Engineer: The target is a response regulator transcription factor from a Paceibacterota bacterium.
Target sequence: MKKIMIIEDDKELQEMYKINFELAGYKVFQEMDGLEGISTIVDKKPDVILLDINMPNMDGFEFLKVMKNNTSINIPVIVCSDMSDKKTYDKSIEAGAISFLLKVDYSGKELVEKVDRIIKGIDL
Starting binder sequence: QSEREREKEELLEAAEELLDGVQDFLKERLKNASDPEERREILKQIKTVKEKFDEVTERILAEQ

The two are predicted to dock like this:
Amino acid sequence: MKKIMIIEDDKELQEMYKINFELAGYKVFQEMDGLEGISTIVDKKPDVILLDINMPNMDGFEFLKVMKNNTSINIPVIVCSDMSDKKTYDKSIEAGAISFLLKVDYSGKELVEKVDRIIKGIDL
Amino acid sequence: QSEREREKEELLEAAEELLDGVQDFLKERLKNASDPEERREILKQIKTVKEKFDEVTERILAEQ
């Protein structure tokens, strides 16, 4: 069973993501900001992280920075953001995200299919 | 048996490195925060994060 951690402060999006990833057979862990996410990674051992950028307390760039500085774990991080500008994309990839997805481009089911292809190494 | 011990060591190292990174982040925020309410919240977060990582570490060490 694949395990996904979804770090997102929008409760409606979190619920929509949970429903769709669970239907696809994922075990879903949900965290409301980057600080909560960091605290649970070792305990939950997710196979992939779906990360929003704009969050309170610790934003997605700060989360990525903490993950990049860790030499003992290698969990792929996929950014899923409202922001379409090249600067946000470039910062996410430079900070170590393996992929950058625009929220507007994907329904819940489409997002699950895209994430599944990314972690299988078929897509970027 | 020895594979489990290596995995346990890797998890402990990962936990220590994550805690260090989060503490550095929170300490930098505290250093730059002047609002008393913001400072109190950051101090609470520092304490909470440490407690969570201590619990995770204890669970890893207790695993057979």
């Amino acid at each position: 069973m694949k395990k996904i951690m979804i770090i997102e402060d929008d409760k409606e999006l979190q619920e929509m993501y949970k429903i769709n990833f669970e239907l696809a057979g994922y075990k879903v862990f949900q965290e409301m900001d980057g600080l909560e996410g960091i605290s649970t990674i070792v305990d939950k051992k997710p196979d992939v992280i779906l990360l929003d950028i704009n969050m309170p307390n610790m934003d997605g760039f700060e989360f990525l920075k903490v993950m990049k500085n860790n030499t003992s774990i290698n969990i792929p991080v996929i950014v899923c953001s409202d922001m379409s500008d090249k600067k946000t994309y470039d910062k996410s990839i430079e900070a170590g995200a393996i992929s950058f997805l625009l929220k507007v481009d994907y329904s819940g089911k489409e997002l699950v299919e895209k994430v599944d292809r990314i972690i299988k190494g078929i897509d970027l | 048996q020895s594979e489990r011990e290596r995995e346990k060591e890797e998890l402990l190292e990962a936990a220590e490195e994550l805690l260090d990174g989060v503490q550095d982040f929170l300490k930098e925020r505290l250093k730059n925060a002047s609002d008393p309410e913001e400072r109190r919240e950051i101090l609470k977060q520092i304490k909470t994060v440490k407690e969570k990582f201590d619990e995770v570490t204890e669970r890893i060490l207790a695993e057979q």

Analyst: The structures and the changes in binding discussed here all come from computation; none of them has been measured.

Engineer: The first candidate puts phenylalanine in place of Ala14 and tyrosine in place of Gln45. On the binder's first helix, Ala14 packs on the target's Ile73, and its backbone hydrogen-bonds to Asn70. Gln45, on the second helix, packs on Leu35 and hydrogen-bonds to Asn57. Any predicted binding penalty?

Analyst: Yes, a large one, so the parent sequence stays. The model finds no reliable placement for this candidate, which leaves no new contacts to read. Perhaps two bulky rings are too big for the space, though the pair can't be separated.

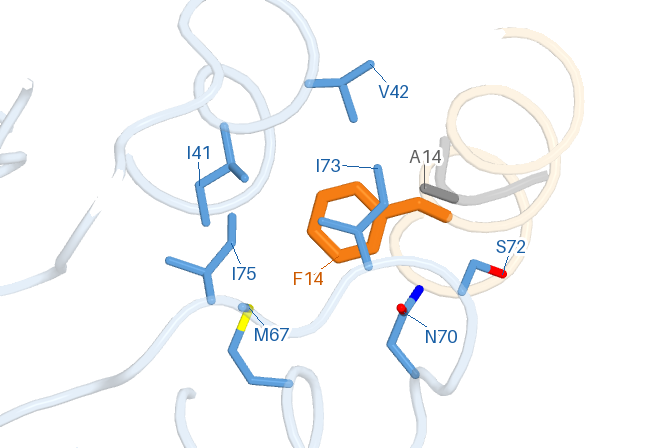
Phenylalanine (orange) in place of Ala14 (gray), near the target's Val42, Asn70 and Ile73 (blue). Throughout, dashed lines are the polar contacts of just the one model drawn; some don't hold up in repeat predictions, and the text doesn't count them.

Engineer: The same two positions again: threonine in place of Ala14, isoleucine in place of Gln45. How is the predicted favourability of binding affected?

Analyst: It goes down, by a lot, and the parent sequence is kept. Thr14 packs on the target's Val42, Ser72 and Ile73, but the backbone hydrogen bond to Asn70 is gone. Ile45 only grazes Leu35 and Asn57. The binder's Glu17 also swaps its hydrogen bonds to Thr71 for one to Asn70. Lost hydrogen bonding is a likely reason; isoleucine's side chain can't form any.

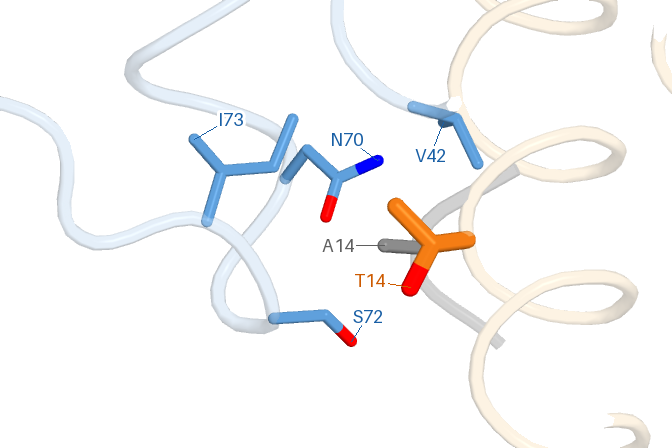
Threonine in place of Ala14, with the target's Val42, Asn70, Ser72 and Ile73.

Engineer: Next, three replacements: valine for Leu18, leucine for Phe25 and glutamate for Phe53. Leu18 packs on the target's Ile38, Asn70 and Ile73; Phe25 on Asn57, Met58 and Glu62; Phe53, on the second helix, on Ile38 and Ser39. Is this candidate predicted to be stickier?

Analyst: No, far less sticky, and the parent sequence stands. Again the model commits to no pose. All three lose bulk, and a charged glutamate probably suits the greasy surface of Ile38 poorly, but the shares of blame are unknown.

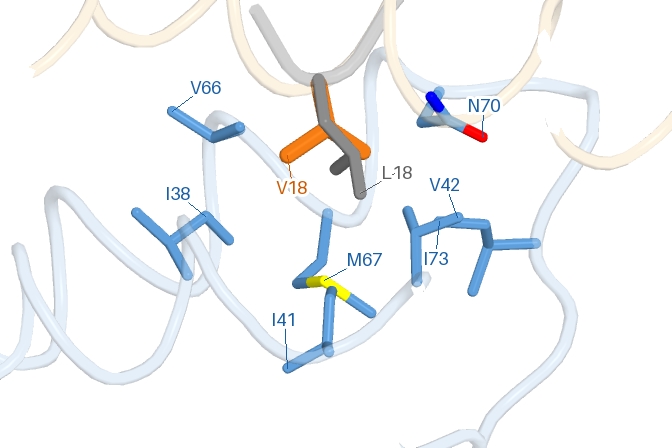
Valine in place of Leu18, with the target's Ile38, Asn70 and Ile73 among the residues drawn.

Engineer: Now arginine in place of both Glu10 and Glu13. These sit near the start of the first helix, where Glu10 lightly touches the target's Ser72 and Glu13 lightly touches Thr71 and Ser72. What is the expected affinity change?

Analyst: An increase. Both arginines are carried forward in a new parent sequence. Arg10's side chain now hydrogen-bonds to the backbone of Ser72, while Arg13 still makes only light contact. The new hydrogen bond may explain the gain, but the two were never tested apart.

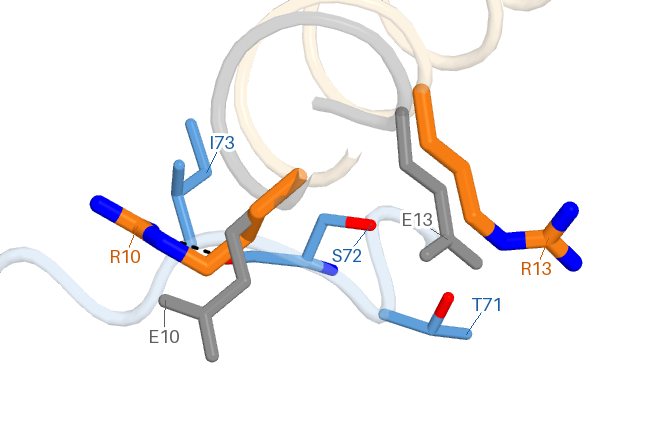
Arginine in place of Glu10 and Glu13, with the target's Thr71, Ser72 and Ile73.

Engineer: Leucine in place of Gly21, with methionine in place of Leu26. Gly21 just brushes the target's Val66; Leu26 packs on Leu35. A short answer for my report: what is the expected effect on binding?

Analyst: Expected to diminish it, so the parent sequence is unchanged. Leu21 does pack on Val66, Asn69 and Asn70, and Met26 keeps Leu35. But Ala14 loses its backbone hydrogen bond to Asn70, and Leu18 its packing on Ile73. The added bulk at 21 may push the first helix out of its best fit.

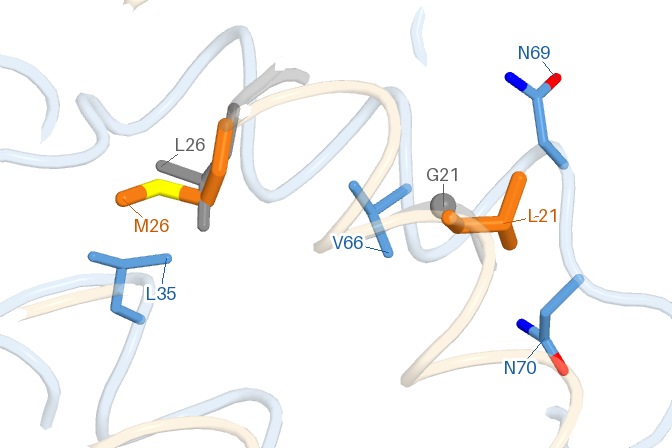
Leucine in place of Gly21 and methionine in place of Leu26, with the target's Leu35, Val66, Asn69 and Asn70.

Engineer: Phenylalanine in place of Gly21, on its own. Any predicted penalty?

Analyst: Yes, a heavy one; the parent sequence remains. Phe21 packs on the target's Val66 and Asn69, yet Leu18 again loses Ile73. With a single replacement the blame is clear: a large side chain here seems to cost more than its contacts return.

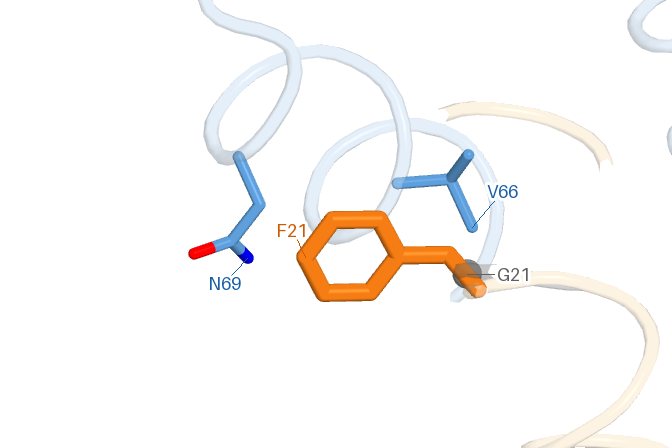
Phenylalanine in place of Gly21, with the target's Val66 and Asn69.

Engineer: Aspartate in place of Glu17, and alanine in place of Leu18. Glu17 hydrogen-bonds to Thr71, both side chain and backbone. Leu18 packs on Ile38, Ile41, Asn70 and Ile73. How does predicted binding respond?

Analyst: It becomes much less favourable, and the parent sequence holds. Asp17 packs on Asn70 but makes neither hydrogen bond, and Ala18 has only faint contacts. Both side chains are shorter, which probably leaves them out of reach.

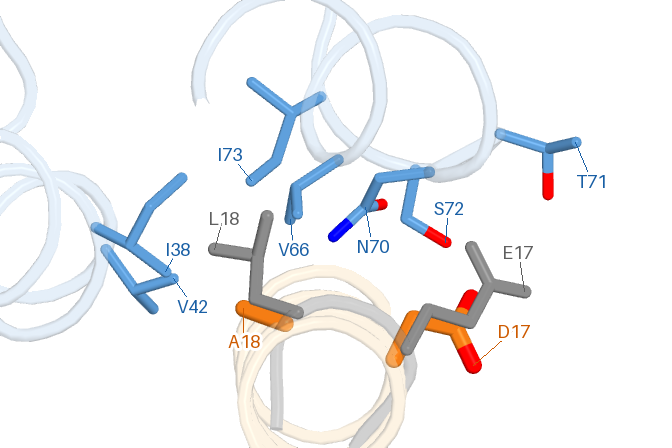
Alanine in place of Leu18 and aspartate in place of Glu17, with the target's Ile38, Asn70, Thr71 and Ile73 among the residues drawn.

Engineer: Phenylalanine in place of Ala15, which lightly touches the target's Val42, and valine in place of Gly21. Stickier, by prediction?

Analyst: No, much less sticky. The parent sequence stays, and no trustworthy pose emerges. Both replacements add bulk to the first helix, a plausible cause, but this candidate doesn't show which matters more.

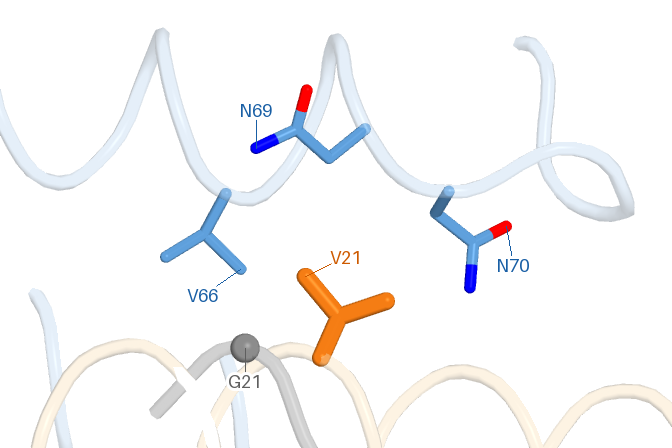
Valine in place of Gly21, with the target's Val66, Asn69 and Asn70.

Engineer: Tyrosine in place of Ala14, Val22 and Arg29 together. Val22 packs on Ile38, and Arg29's side chain hydrogen-bonds to the backbone of Asn57. What affinity change is expected?

Analyst: A large decrease, with the parent sequence retained. The model can't place this candidate confidently. Tyrosine is far larger than alanine or valine and lacks arginine's charge, so crowding is a fair guess, but three changes at once hide the main culprit.

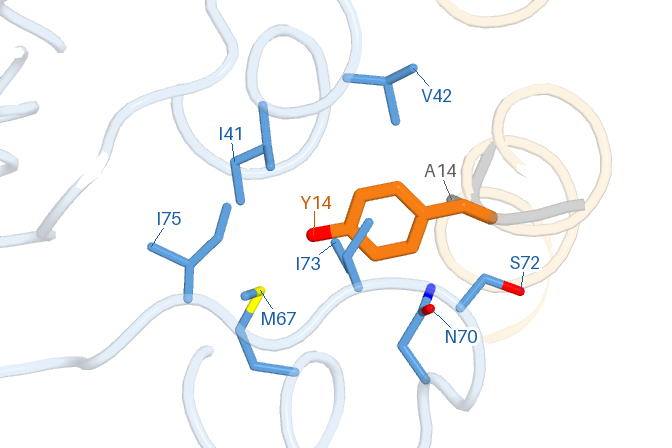
Tyrosine in place of Ala14, laid onto the earlier design's pose, with the target's Val42, Asn70 and Ile73 among the residues drawn.

Engineer: Phenylalanine in place of Leu18, methionine in place of Phe25 and glutamate in place of Gln45. Briefly, what is the expected effect on binding?

Analyst: Expected to weaken it, so nothing is carried forward. Phe18 keeps all of Leu18's contacts and adds the target's Val42, Val66 and Met67. Met25, however, loses Asn57, and Glu45 keeps Leu35 but not the hydrogen bond to Asn57. Those losses may outweigh Phe18's gains, though the trio can't be split.

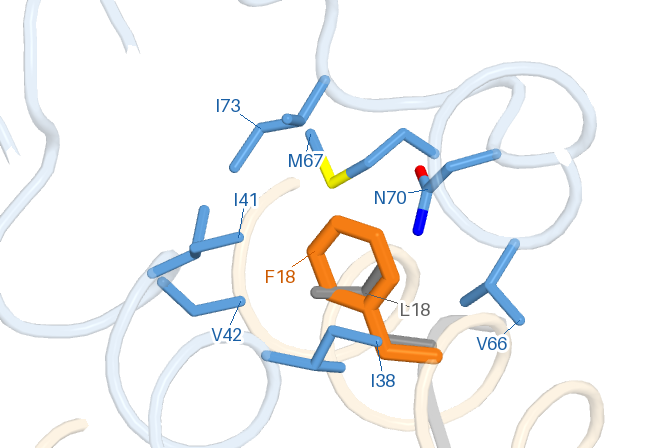
Phenylalanine in place of Leu18, with the target's Ile38, Val42, Val66, Met67 and Ile73 among the residues drawn.

Engineer: Tyrosine in place of Phe53, alone; that's one added hydroxyl. Any penalty predicted?

Analyst: Yes, a plain one, and the parent sequence stays. Tyr53 still packs on the target's Ile38 and Ser39 and even gains a hydrogen bond to the backbone of Ile38. The contacts alone don't explain the loss; perhaps the polar hydroxyl pays too much for giving up water.

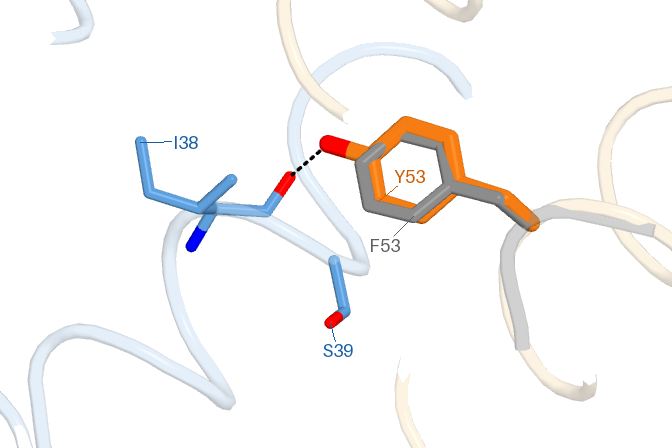
Tyrosine in place of Phe53, with the target's Ile38 and Ser39.

Engineer: Threonine in place of Val56. On the second helix, Val56 packs on Val42 and Asp43. Which way does predicted favourability move?

Analyst: Up. Thr56 joins the parent sequence. It keeps both packing contacts and adds a hydrogen bond to Asp43. The two side chains are similar in size, so the new hydroxyl is the likely source of the gain.

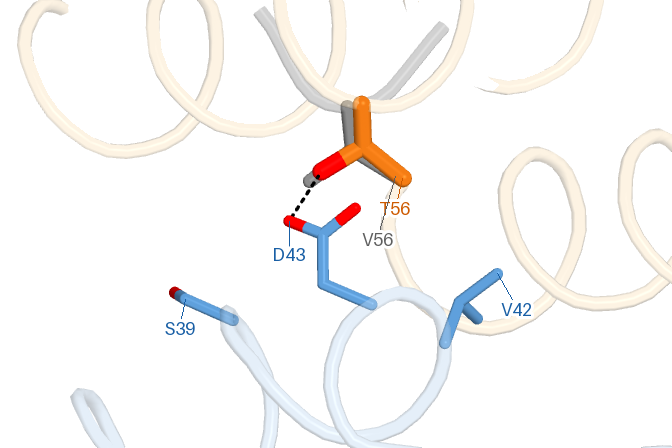
Threonine in place of Val56, with the target's Ser39, Val42 and Asp43.

Engineer: Glutamine in place of Glu17, alone, which removes the charge. Is the binder predicted to be stickier?

Analyst: No, about equally sticky, so the parent sequence keeps Glu17. Gln17 still hydrogen-bonds to Thr71, and to the backbone of Thr71 and Ser72. Hydrogen bonding seems to matter more here than the negative charge.

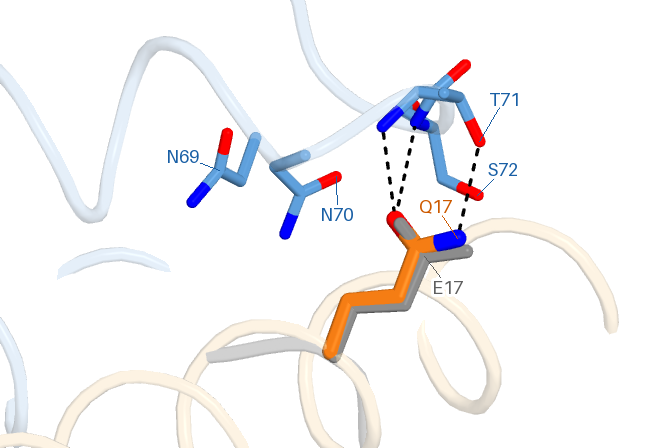
Glutamine in place of Glu17, with the target's Asn69, Asn70, Thr71 and Ser72.

Engineer: Isoleucine in place of Ala14, aspartate in place of Leu18 and alanine in place of Phe25. The expected change in affinity?

Analyst: A large decrease; the parent sequence is untouched. No dependable pose appears. A charged aspartate among Ile38, Ile41 and Ile73 looks unfavourable, and alanine gives up most of Phe25's bulk, but no single replacement can be blamed.

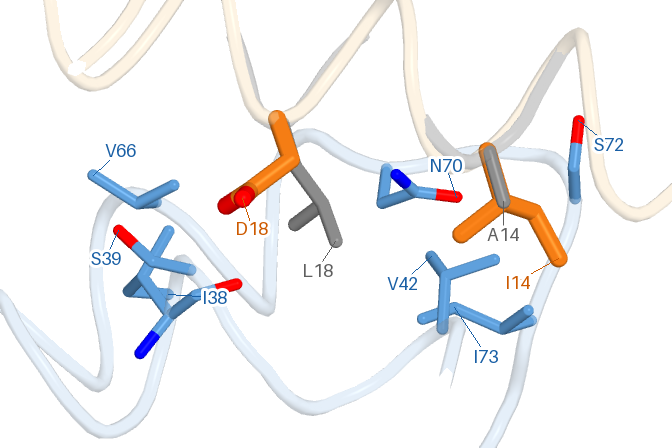
Aspartate in place of Leu18 and isoleucine in place of Ala14, laid onto the earlier design's pose, with the target's Ile38, Asn70 and Ile73 among the residues drawn.

Engineer: Tryptophan in place of Phe25. In short, what should binding do?

Analyst: It is expected to stay about the same, so Phe25 remains in the parent sequence. Trp25 keeps Asn57, Met58 and Glu62 and adds a hydrogen bond to Glu62. Meanwhile Arg13 loses its packing on Ser72, and Arg29 trades the backbone of Asn57 for its side chain. Small gains and losses may cancel.

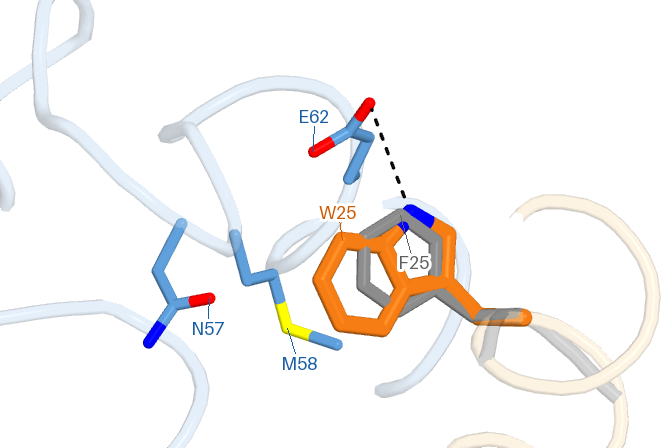
Tryptophan in place of Phe25, with the target's Asn57, Met58 and Glu62.

Engineer: Phenylalanine in place of Leu18 once more, now with arginine in place of Glu28, which has no steady contact, and methionine in place of Val49, which lightly touches Leu35 and Ser39. Does the model predict a penalty?

Analyst: None; it predicts a gain, and all three enter the parent sequence. Phe18 again reaches Val42, Val66 and Met67. Arg28 forms a salt bridge with Glu62, though it sits near the like-charged Lys65, and Met49 packs on Leu35 and Ser39. Added greasy contact and a matched charge probably help, in unknown proportions.

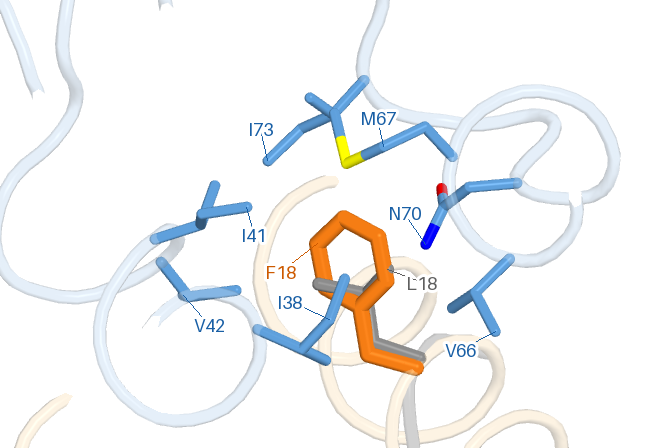
Phenylalanine in place of Leu18, with the target's Ile38, Ile41, Val42, Val66, Met67, Asn70 and Ile73.

Engineer: Tyrosine in place of Arg10, and arginine in place of Thr56. How does this shift predicted binding?

Analyst: Sharply for the worse, so the parent sequence stands. Tyr10 only skims Ser72, losing the hydrogen bond to its backbone. Arg56 bonds to the backbone of Ser39 but no longer to Asp43. The lost hydrogen bonds may contribute, but they hardly account for so large a drop.

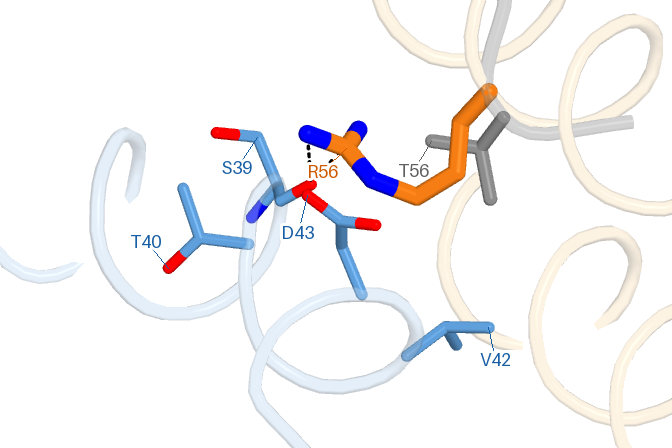
Arginine in place of Thr56, with the target's Ser39, Thr40, Val42 and Asp43.

Engineer: Aspartate in place of Glu16, which makes no steady contact, glutamine in place of Glu17 and histidine in place of Gln45. Stickier or not?

Analyst: Neither, by prediction: about the same, and the parent sequence is kept. Gln17 retains its hydrogen bonds to Thr71. His45 still packs on Leu35 but loses the hydrogen bond to Asn57, which may be offset elsewhere.

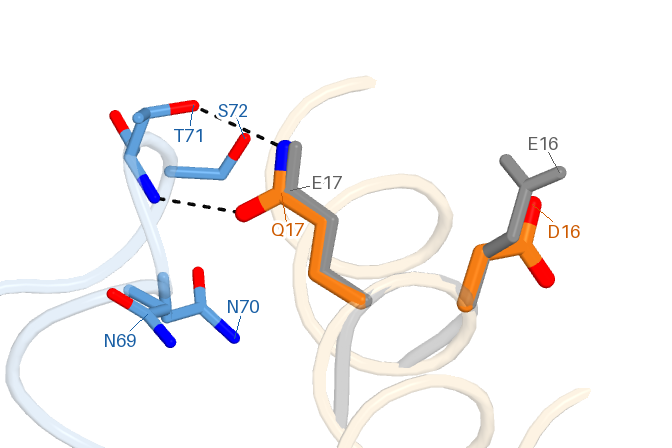
Glutamine in place of Glu17 and aspartate in place of Glu16, with the target's Asn69, Asn70, Thr71 and Ser72.

Engineer: Which sequence comes out best overall?

Analyst: The current parent sequence, predicted to bind far better than the start. It carries Arg10, Arg13, Phe18, Arg28, Met49 and Thr56.
Final binder sequence: QSEREREKERLLRAAEEFLDGVQDFLKRRLKNASDPEERREILKQIKTMKEKFDETTERILAEQ

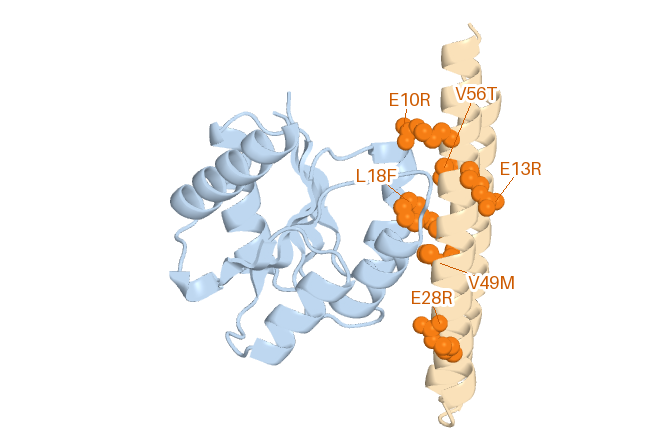
The whole final complex, target pale blue and binder pale orange, with side chains that differ from the start shown as orange spheres.

Engineer: So what does this target want from a binder?

Analyst: The predictions favor a greasy core facing Ile38, Ile41, Val42 and Ile73. Position 18 wants a large greasy side chain: phenylalanine appears in one gain and one loss, while valine, alanine and aspartate appear only in large losses. Position 53 favors phenylalanine over tyrosine, and position 25 accepts phenylalanine or tryptophan; smaller side chains there appear only in losing groups.

Around that core, the predictions favor polar partners. Threonine at 56 suits Asp43, and glutamate or glutamine at 17 suits Thr71. Arginine at 10 and 28 probably helps, through Ser72 and Glu62, though neither was isolated. Gln45 looks like a sound default, but its role is less certain.

As for what to avoid, keep Gly21 free of bulk; phenylalanine there fails on its own. Leave Ala14 alone too: all four replacements fall in heavily penalised groups, though never singly. And a new contact is no guarantee: Phe21 and Tyr53 both gain one and are still predicted to bind worse.